Mutating a minibinder against a leucine rich repeat variant

The target is a leucine rich repeat variant from a marine sediment metagenome.

Target sequence: MLKDVFKPAASKSNGSKTPKFYNQEKNRCIDDMATHSNAAVRSAIASNDHTPTKVLVSMLEKEQDKTVLRLAIMNDKMPRKAVAKFVNDESDRRVEWFADDSTMIKHFKQ

Starting binder sequence: SEEAEALLDGAAEMYREARQNPKKIDELIRRYLEKAERVADPDALRRARRELERKRRIANREGNVEASLVLSLVLVILEKVLARR

Predicted starting complex, target first:
Amino acid sequence: MLKDVFKPAASKSNGSKTPKFYNQEKNRCIDDMATHSNAAVRSAIASNDHTPTKVLVSMLEKEQDKTVLRLAIMNDKMPRKAVAKFVNDESDRRVEWFADDSTMIKHFKQ
Amino acid sequence: SEEAEALLDGAAEMYREARQNPKKIDELIRRYLEKAERVADPDALRRARRELERKRRIANREGNVEASLVLSLVLVILEKVLARR
């Protein structure tokens, strides 16, 4: 069932250089998606299992959208050290966005 | 349900089109959002979300990064629509 919906087009007529959703030569598409102007695209990267740790940490440092930031912090690959640095940075007011979010508060205290 | 299937079909369409022309991703997002916003039955939205989450877990296990990213994107869109209701 899943394979039918998301398999590449099975037509083998001349698909040896079929364009991919992202450029295969380098993983530039992930970097572009993490800084994309559309928050939905950034959210998709923030919540994805394949997003490199370096990208997630950069998003934590720079992100100004609450939803995207929440997803990045809750990503399993986000290092605990990076979360601790975020929570303890007195100059960074973004932690206040989560003051009423009990799930995030518990996550911060791990 | 027919509405849930339409949302699954829309996700497959986004995957195929994004592979052919990645530069259209903003247009594809808008089209999927419009489709999801037209779904009257919130249970159809929840059923589609459950099935797409299942498909993403499979894509992740199989290492299919392209499918996983598109599924993450459509799930973000569905969550936004559900949150408004």

All structures and changes in binding described here are computed predictions, and none has been checked by experiment.

The first design mutates binder Ile29, which grazes target Asn38 and Val41 from helix 2, to Leu. The predicted effect is strongly negative, and no reliable complex emerges. Moving the side chain's branch point may disturb packing, although such faint contacts explain little.

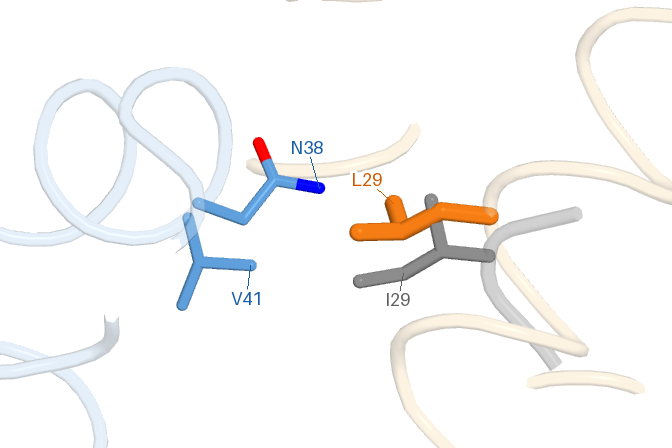
Ile29 to Leu beside target Asn38 and Val41, with the old side chain gray, the new one orange and target residues blue. Throughout, dashed lines are the polar contacts of just the one model drawn; the text counts only contacts that most of the models share.

The next design, again from the starting binder, changes Tyr15 to Glu, Ile58 to Tyr and Ser72 to Asn. Tyr15 in helix 1 rests on target Phe6, while Ile58 in helix 3 has no lasting contact. Ser72 in helix 4 touches target Ala44 and hydrogen bonds to Asn48. This is a far poorer predicted binder, with no dependable placement. Losing an aromatic contact or crowding the serine's site could be responsible.

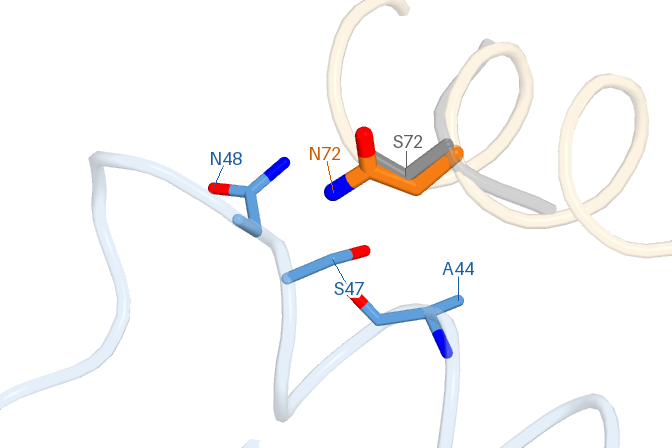
Ser72 to Asn, overlaid on the earlier pose, with target Ala44, Ser47 and Asn48.

Binder Arg30, in helix 2 and without steady target contact, is mutated to Asp. The predicted effect is positive, making this the best design so far. The binder shifts on the target, but Asp30 finds no steady partner either, so its contacts do not explain the gain. The charge reversal may act indirectly.

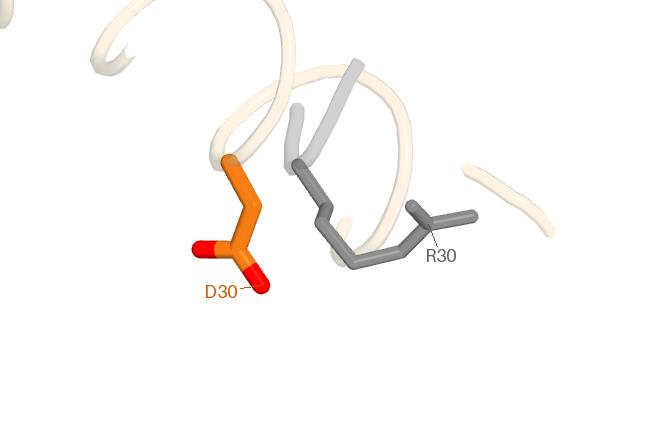
Arg30 to Asp, with no target residue near enough to show.

With Asp30 carried forward, the binder takes Asp26 to Gln, Leu73 to Ile and Val76 to Tyr. Asp26 in helix 2 hydrogen bonds to target Asn38. In helix 4, Leu73 covers target Ala40 and Ala44, and Val76 meets target Ala40 and Ser43. The result is a much poorer predicted binder whose position is uncertain. Small target side chains let a helix approach closely, perhaps leaving no room for tyrosine.

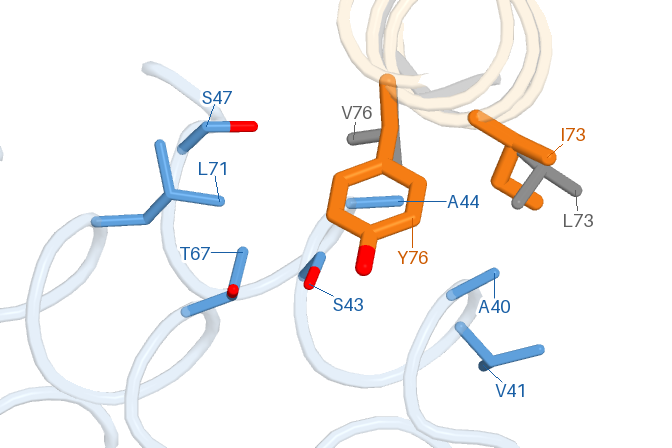
Val76 to Tyr and Leu73 to Ile, overlaid on the earlier pose, near target Ala40, Ser43 and Ala44.

Another design changes Asp26 to Lys and Val76 to Ala, replacing the same partners of target Asn38, Ala40 and Ser43. Here the predicted effect is large and negative, and no clear interface forms. Lysine cannot accept a hydrogen bond as aspartate does, and alanine may leave a gap that valine fills.

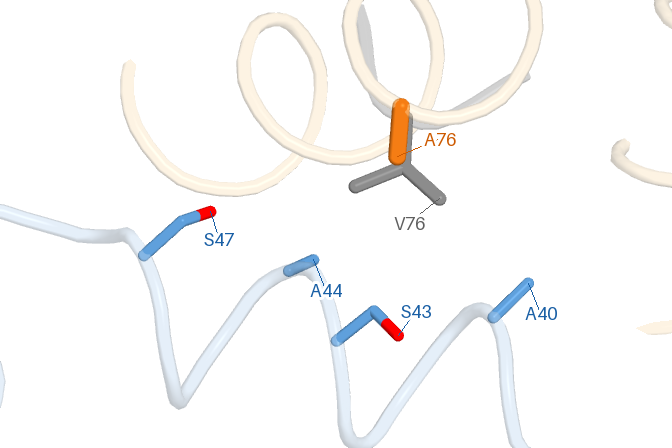
Val76 to Ala, overlaid on the earlier pose, near target Ala40 and Ser43.

Within binder helix 4, Glu66 goes to Asp, Leu69 to Glu and Ser72 to Leu. Glu66 currently has no steady partner, Leu69 lies against target Met33 and Asn48, and Ser72 meets target Ala44 and Asn48. The combination is a far poorer predicted binder and cannot be placed reliably. Plausible costs are a charge on a partly nonpolar surface and the loss of serine's hydrogen bond.

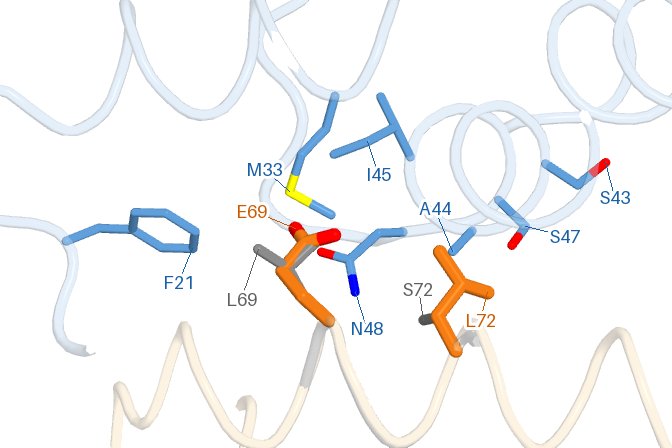
Leu69 to Glu and Ser72 to Leu, overlaid on the earlier pose, with target Met33, Ala44 and Asn48.

Binder Val76, against target Ala40 and Ser43, is now changed alone to Asn. The predicted effect is sharply negative, leaving no trustworthy pose. Asparagine is similar in size but polar and differently branched, which suggests that the site needs valine's compact, nonpolar shape.

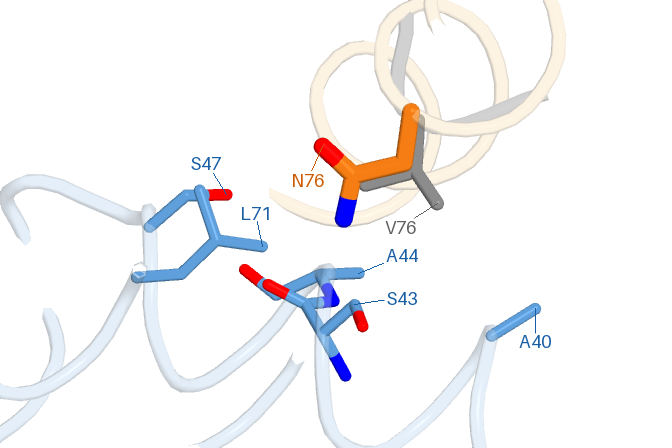
Val76 to Asn, overlaid on the earlier pose, near target Ala40 and Ser43.

The following design combines Val65 to Met, Glu66 to Leu and Leu73 to Tyr in helix 4. Val65 touches target His50, Glu66 lacks a stable contact, and Leu73 covers target Ala40 and Ala44. It is a much poorer predicted binder, without a settled interface. A tyrosine ring could hold the helix off the alanines, though its effect is not isolated.

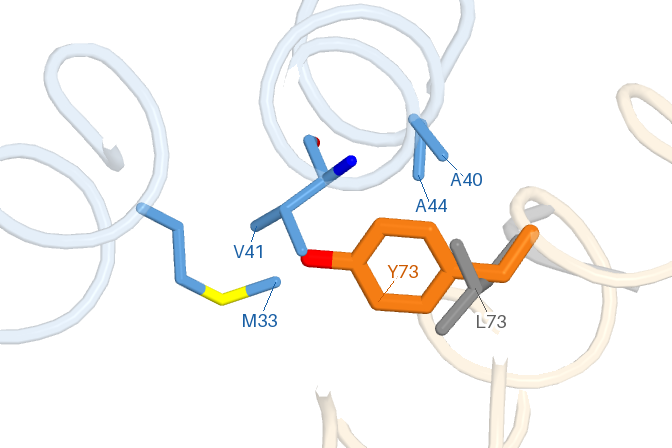
Leu73 to Tyr, overlaid on the earlier pose, with target Ala40, Val41 and Ala44.

Next come Ile25 to Asn, Leu69 to Trp and Ser72 to Tyr. Ile25 in helix 2 brushes target His36 and Val41, Leu69 meets target Met33 and Asn48, and Ser72 meets target Ala44 and Asn48. Their predicted effect is strongly negative, and the complex is unresolved. Two large rings on neighboring helical turns may overfill the interface.

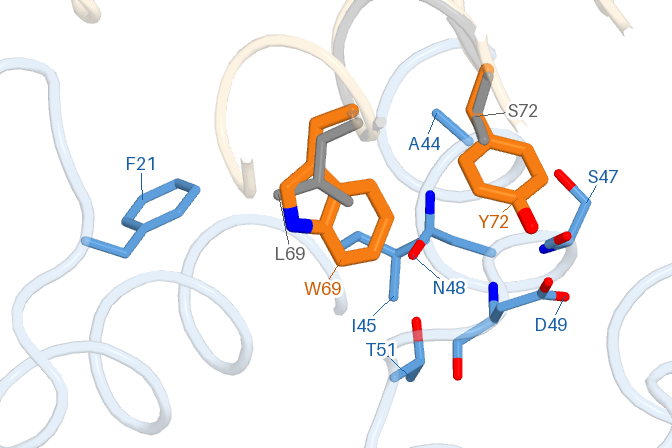
Leu69 to Trp and Ser72 to Tyr, overlaid on the earlier pose, with target Ala44, Ile45 and Asn48.

The binder then takes Glu66 to Arg, Leu69 to Asn and Val76 to Ser. Glu66 has no regular contact, whereas Leu69 rests on target Met33 and Asn48, and Val76 on target Ala40 and Ser43. This gives a far poorer predicted binder with no convincing pose, probably because two nonpolar contact residues become polar.

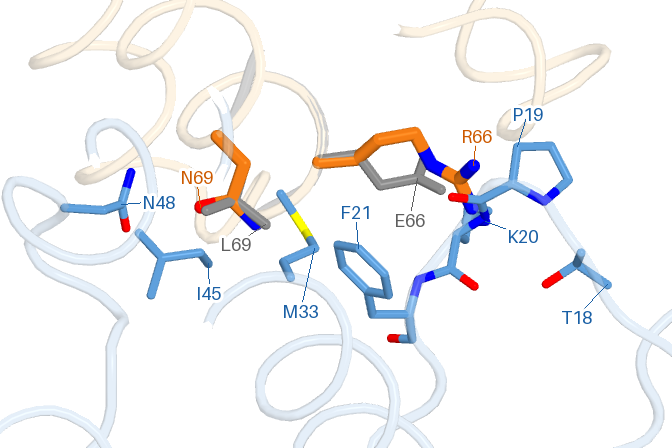
Leu69 to Asn and Glu66 to Arg, overlaid on the earlier pose, with target Phe21, Met33 and Asn48.

Ser72 to Val is paired with Val76 to Trp, altering the binder's contacts with target Ala44 and Asn48 and with Ala40 and Ser43, respectively. The predicted effect is heavily negative, with no reliable arrangement of the chains. Valine lacks serine's hydroxyl, and tryptophan is probably too bulky here.

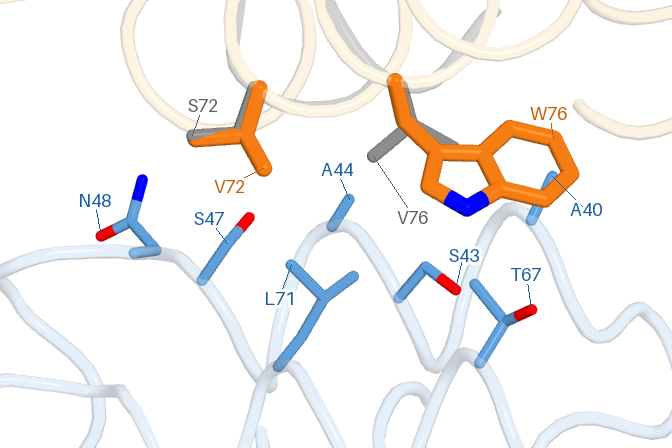
Val76 to Trp and Ser72 to Val, overlaid on the earlier pose, with target Ala40, Ser43, Ala44 and Asn48.

Ser68 in binder helix 4, which makes both backbone and side-chain hydrogen bonds with target Asn48, is mutated to His. That alone yields a much poorer predicted binder of uncertain placement. The larger ring presumably cannot reproduce serine's close hydrogen bonding.

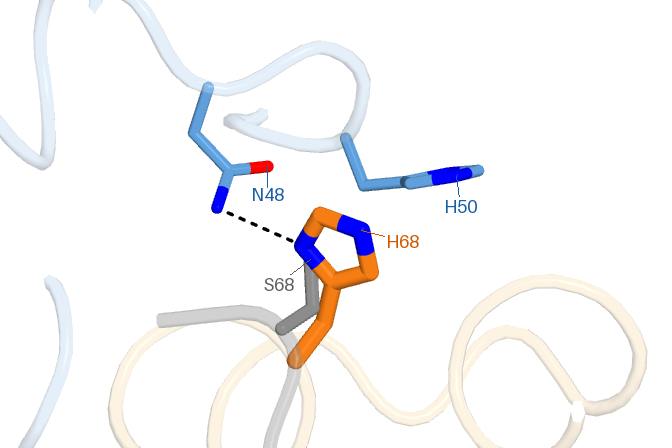
Ser68 to His beside target Asn48 and His50.

The next design changes Arg16 to Gln, Ala18 to Phe and Ile29 to Thr. The first two, in binder helix 1, have no steady contacts, and Ile29 grazes target Asn38 and Val41. It is a better predicted binder and becomes the best design so far, so all three mutations are kept. Phe18 lies against target Cys29 and Met33, Gln16 brushes target Val5, and Thr29 retains isoleucine's light contacts. As the pose shifts, binder Tyr15 and Lys55 settle on target Phe6, and binder Asp26 moves its hydrogen bond from target Asn38 to His36. The ring's packing against sulfur-containing side chains may help, but no single mutation can be credited. Threonine, unlike leucine, shares isoleucine's branching, which may be why it is tolerated.

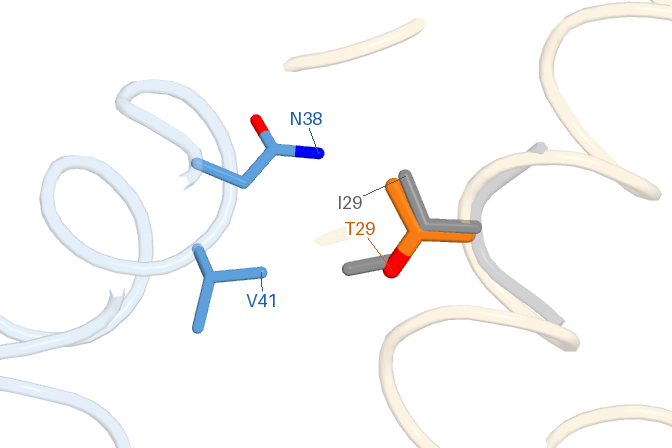
Ile29 to Thr near target Asn38 and Val41, with the old binder overlaid on the new pose.

On this background, Glu5 goes to Trp, Ile25 to Tyr and Ser72 to Val. Glu5 in helix 1 has no lasting contact, Ile25 skims target His36 and Val41, and Ser72 still meets target Ala44 and Asn48. The predicted effect is strongly negative, and the interface is undefined. Losing the serine hydroxyl is again a likely cause, perhaps with crowding at position 25.

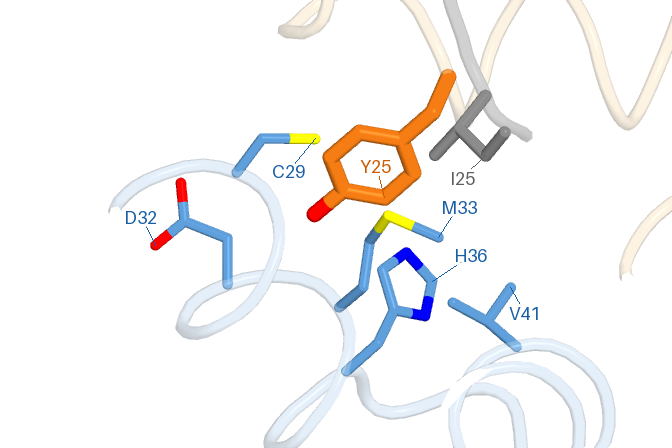
Ile25 to Tyr among target Met33, His36 and Val41.

Another design combines Glu5 to Leu, Ala12 to Val and Ser68 to Glu. Glu5 lacks a steady partner, Ala12 in helix 1 touches target Leu2 and Val5, and Ser68 hydrogen bonds to target Asn48. A far poorer predicted binder results, with no dependable pose. Glutamate may be too long for the serine's site, and valine may crowd the alanine's.

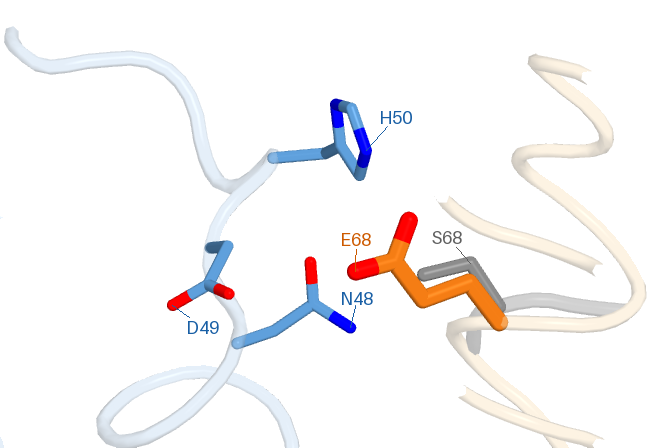
Ser68 to Glu beside target Asn48, Asp49 and His50.

Binder Phe18, against target Cys29 and Met33, is changed to Tyr, while Ser68, bonded to target Asn48, is changed to Ala. The predicted effect is large and negative, and the binder cannot be located reliably. Alanine adds no bulk, so position 68 may need the hydroxyl itself, although the added hydroxyl at position 18 could also be responsible.

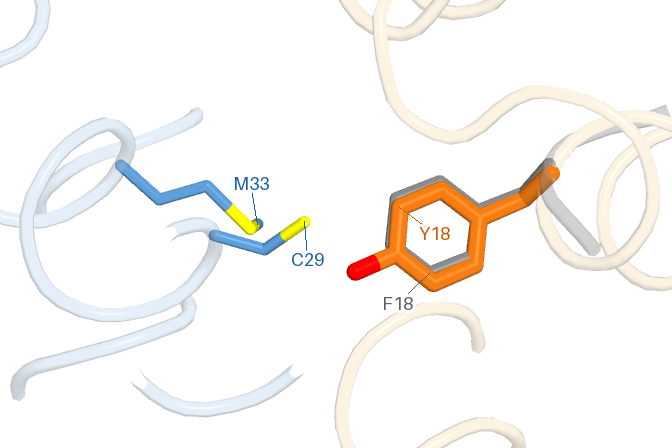
Phe18 to Tyr beside target Cys29 and Met33.

Met14 to Ala is then paired with Leu69 to Phe. Met14 in binder helix 1 has no steady contact, and Leu69 now rests only on target Asn48. The predicted effect is positive, and both mutations are kept. Ala14 stays out of the interface, while Phe69 reaches target Ile30, Met33, Ala44 and Ile45. Binder Phe18 gains target Ile30, and binder Ile25 settles against target Met33 and Val41, though binder Val65 loses target Lys26. The new ring probably fills this hydrophobic patch more fully than leucine, but Ala14 may contribute indirectly.

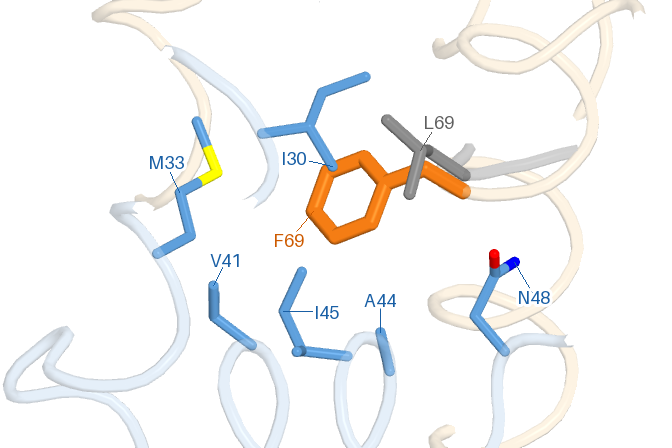
Leu69 to Phe among target Ile30, Met33, Ala44 and Ile45.

This design is the best overall and a far better predicted binder than the start, with a confidently modelled interface. It carries Ala14, Gln16, Phe18, Thr29, Asp30 and Phe69.

Final binder sequence: SEEAEALLDGAAEAYQEFRQNPKKIDELTDRYLEKAERVADPDALRRARRELERKRRIANREGNVEASFVLSLVLVILEKVLARR

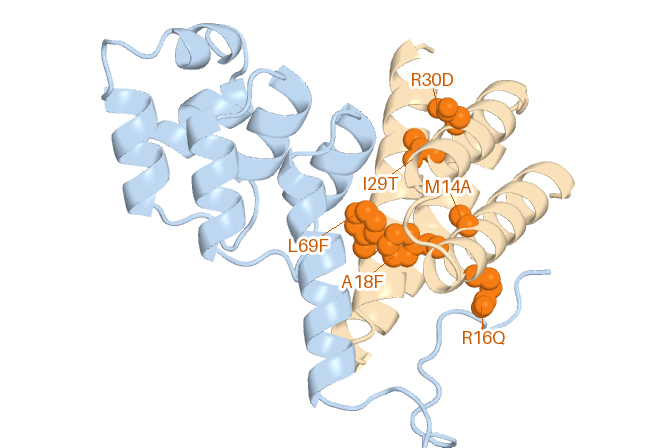
The final complex, with the target pale blue, the binder pale orange and side chains that differ from the start as orange spheres.

The predictions favor a binder whose helix 4 fits closely against this target. That means small hydroxyl side chains at 68 and 72 to hydrogen bond with target Asn48, and aliphatic Leu73 and Val76 over the surface around target Ala40. They also favor phenylalanines at 18 and 69 against target Ile30 and Met33, although each arrives alongside other mutations. Around this core, binder Ala12 and Tyr15 cover target Phe6, binder Asp26 hydrogen bonds to target His36 and Asn38, and binder Asn60 does so to target Asp49 and His50. The clearest changes to avoid are a bulky residue at 68, a polar one at 76 and leucine at 29. Combined mutations also argue against replacing Ser72, making position 69 polar or putting large rings at 73 and 76.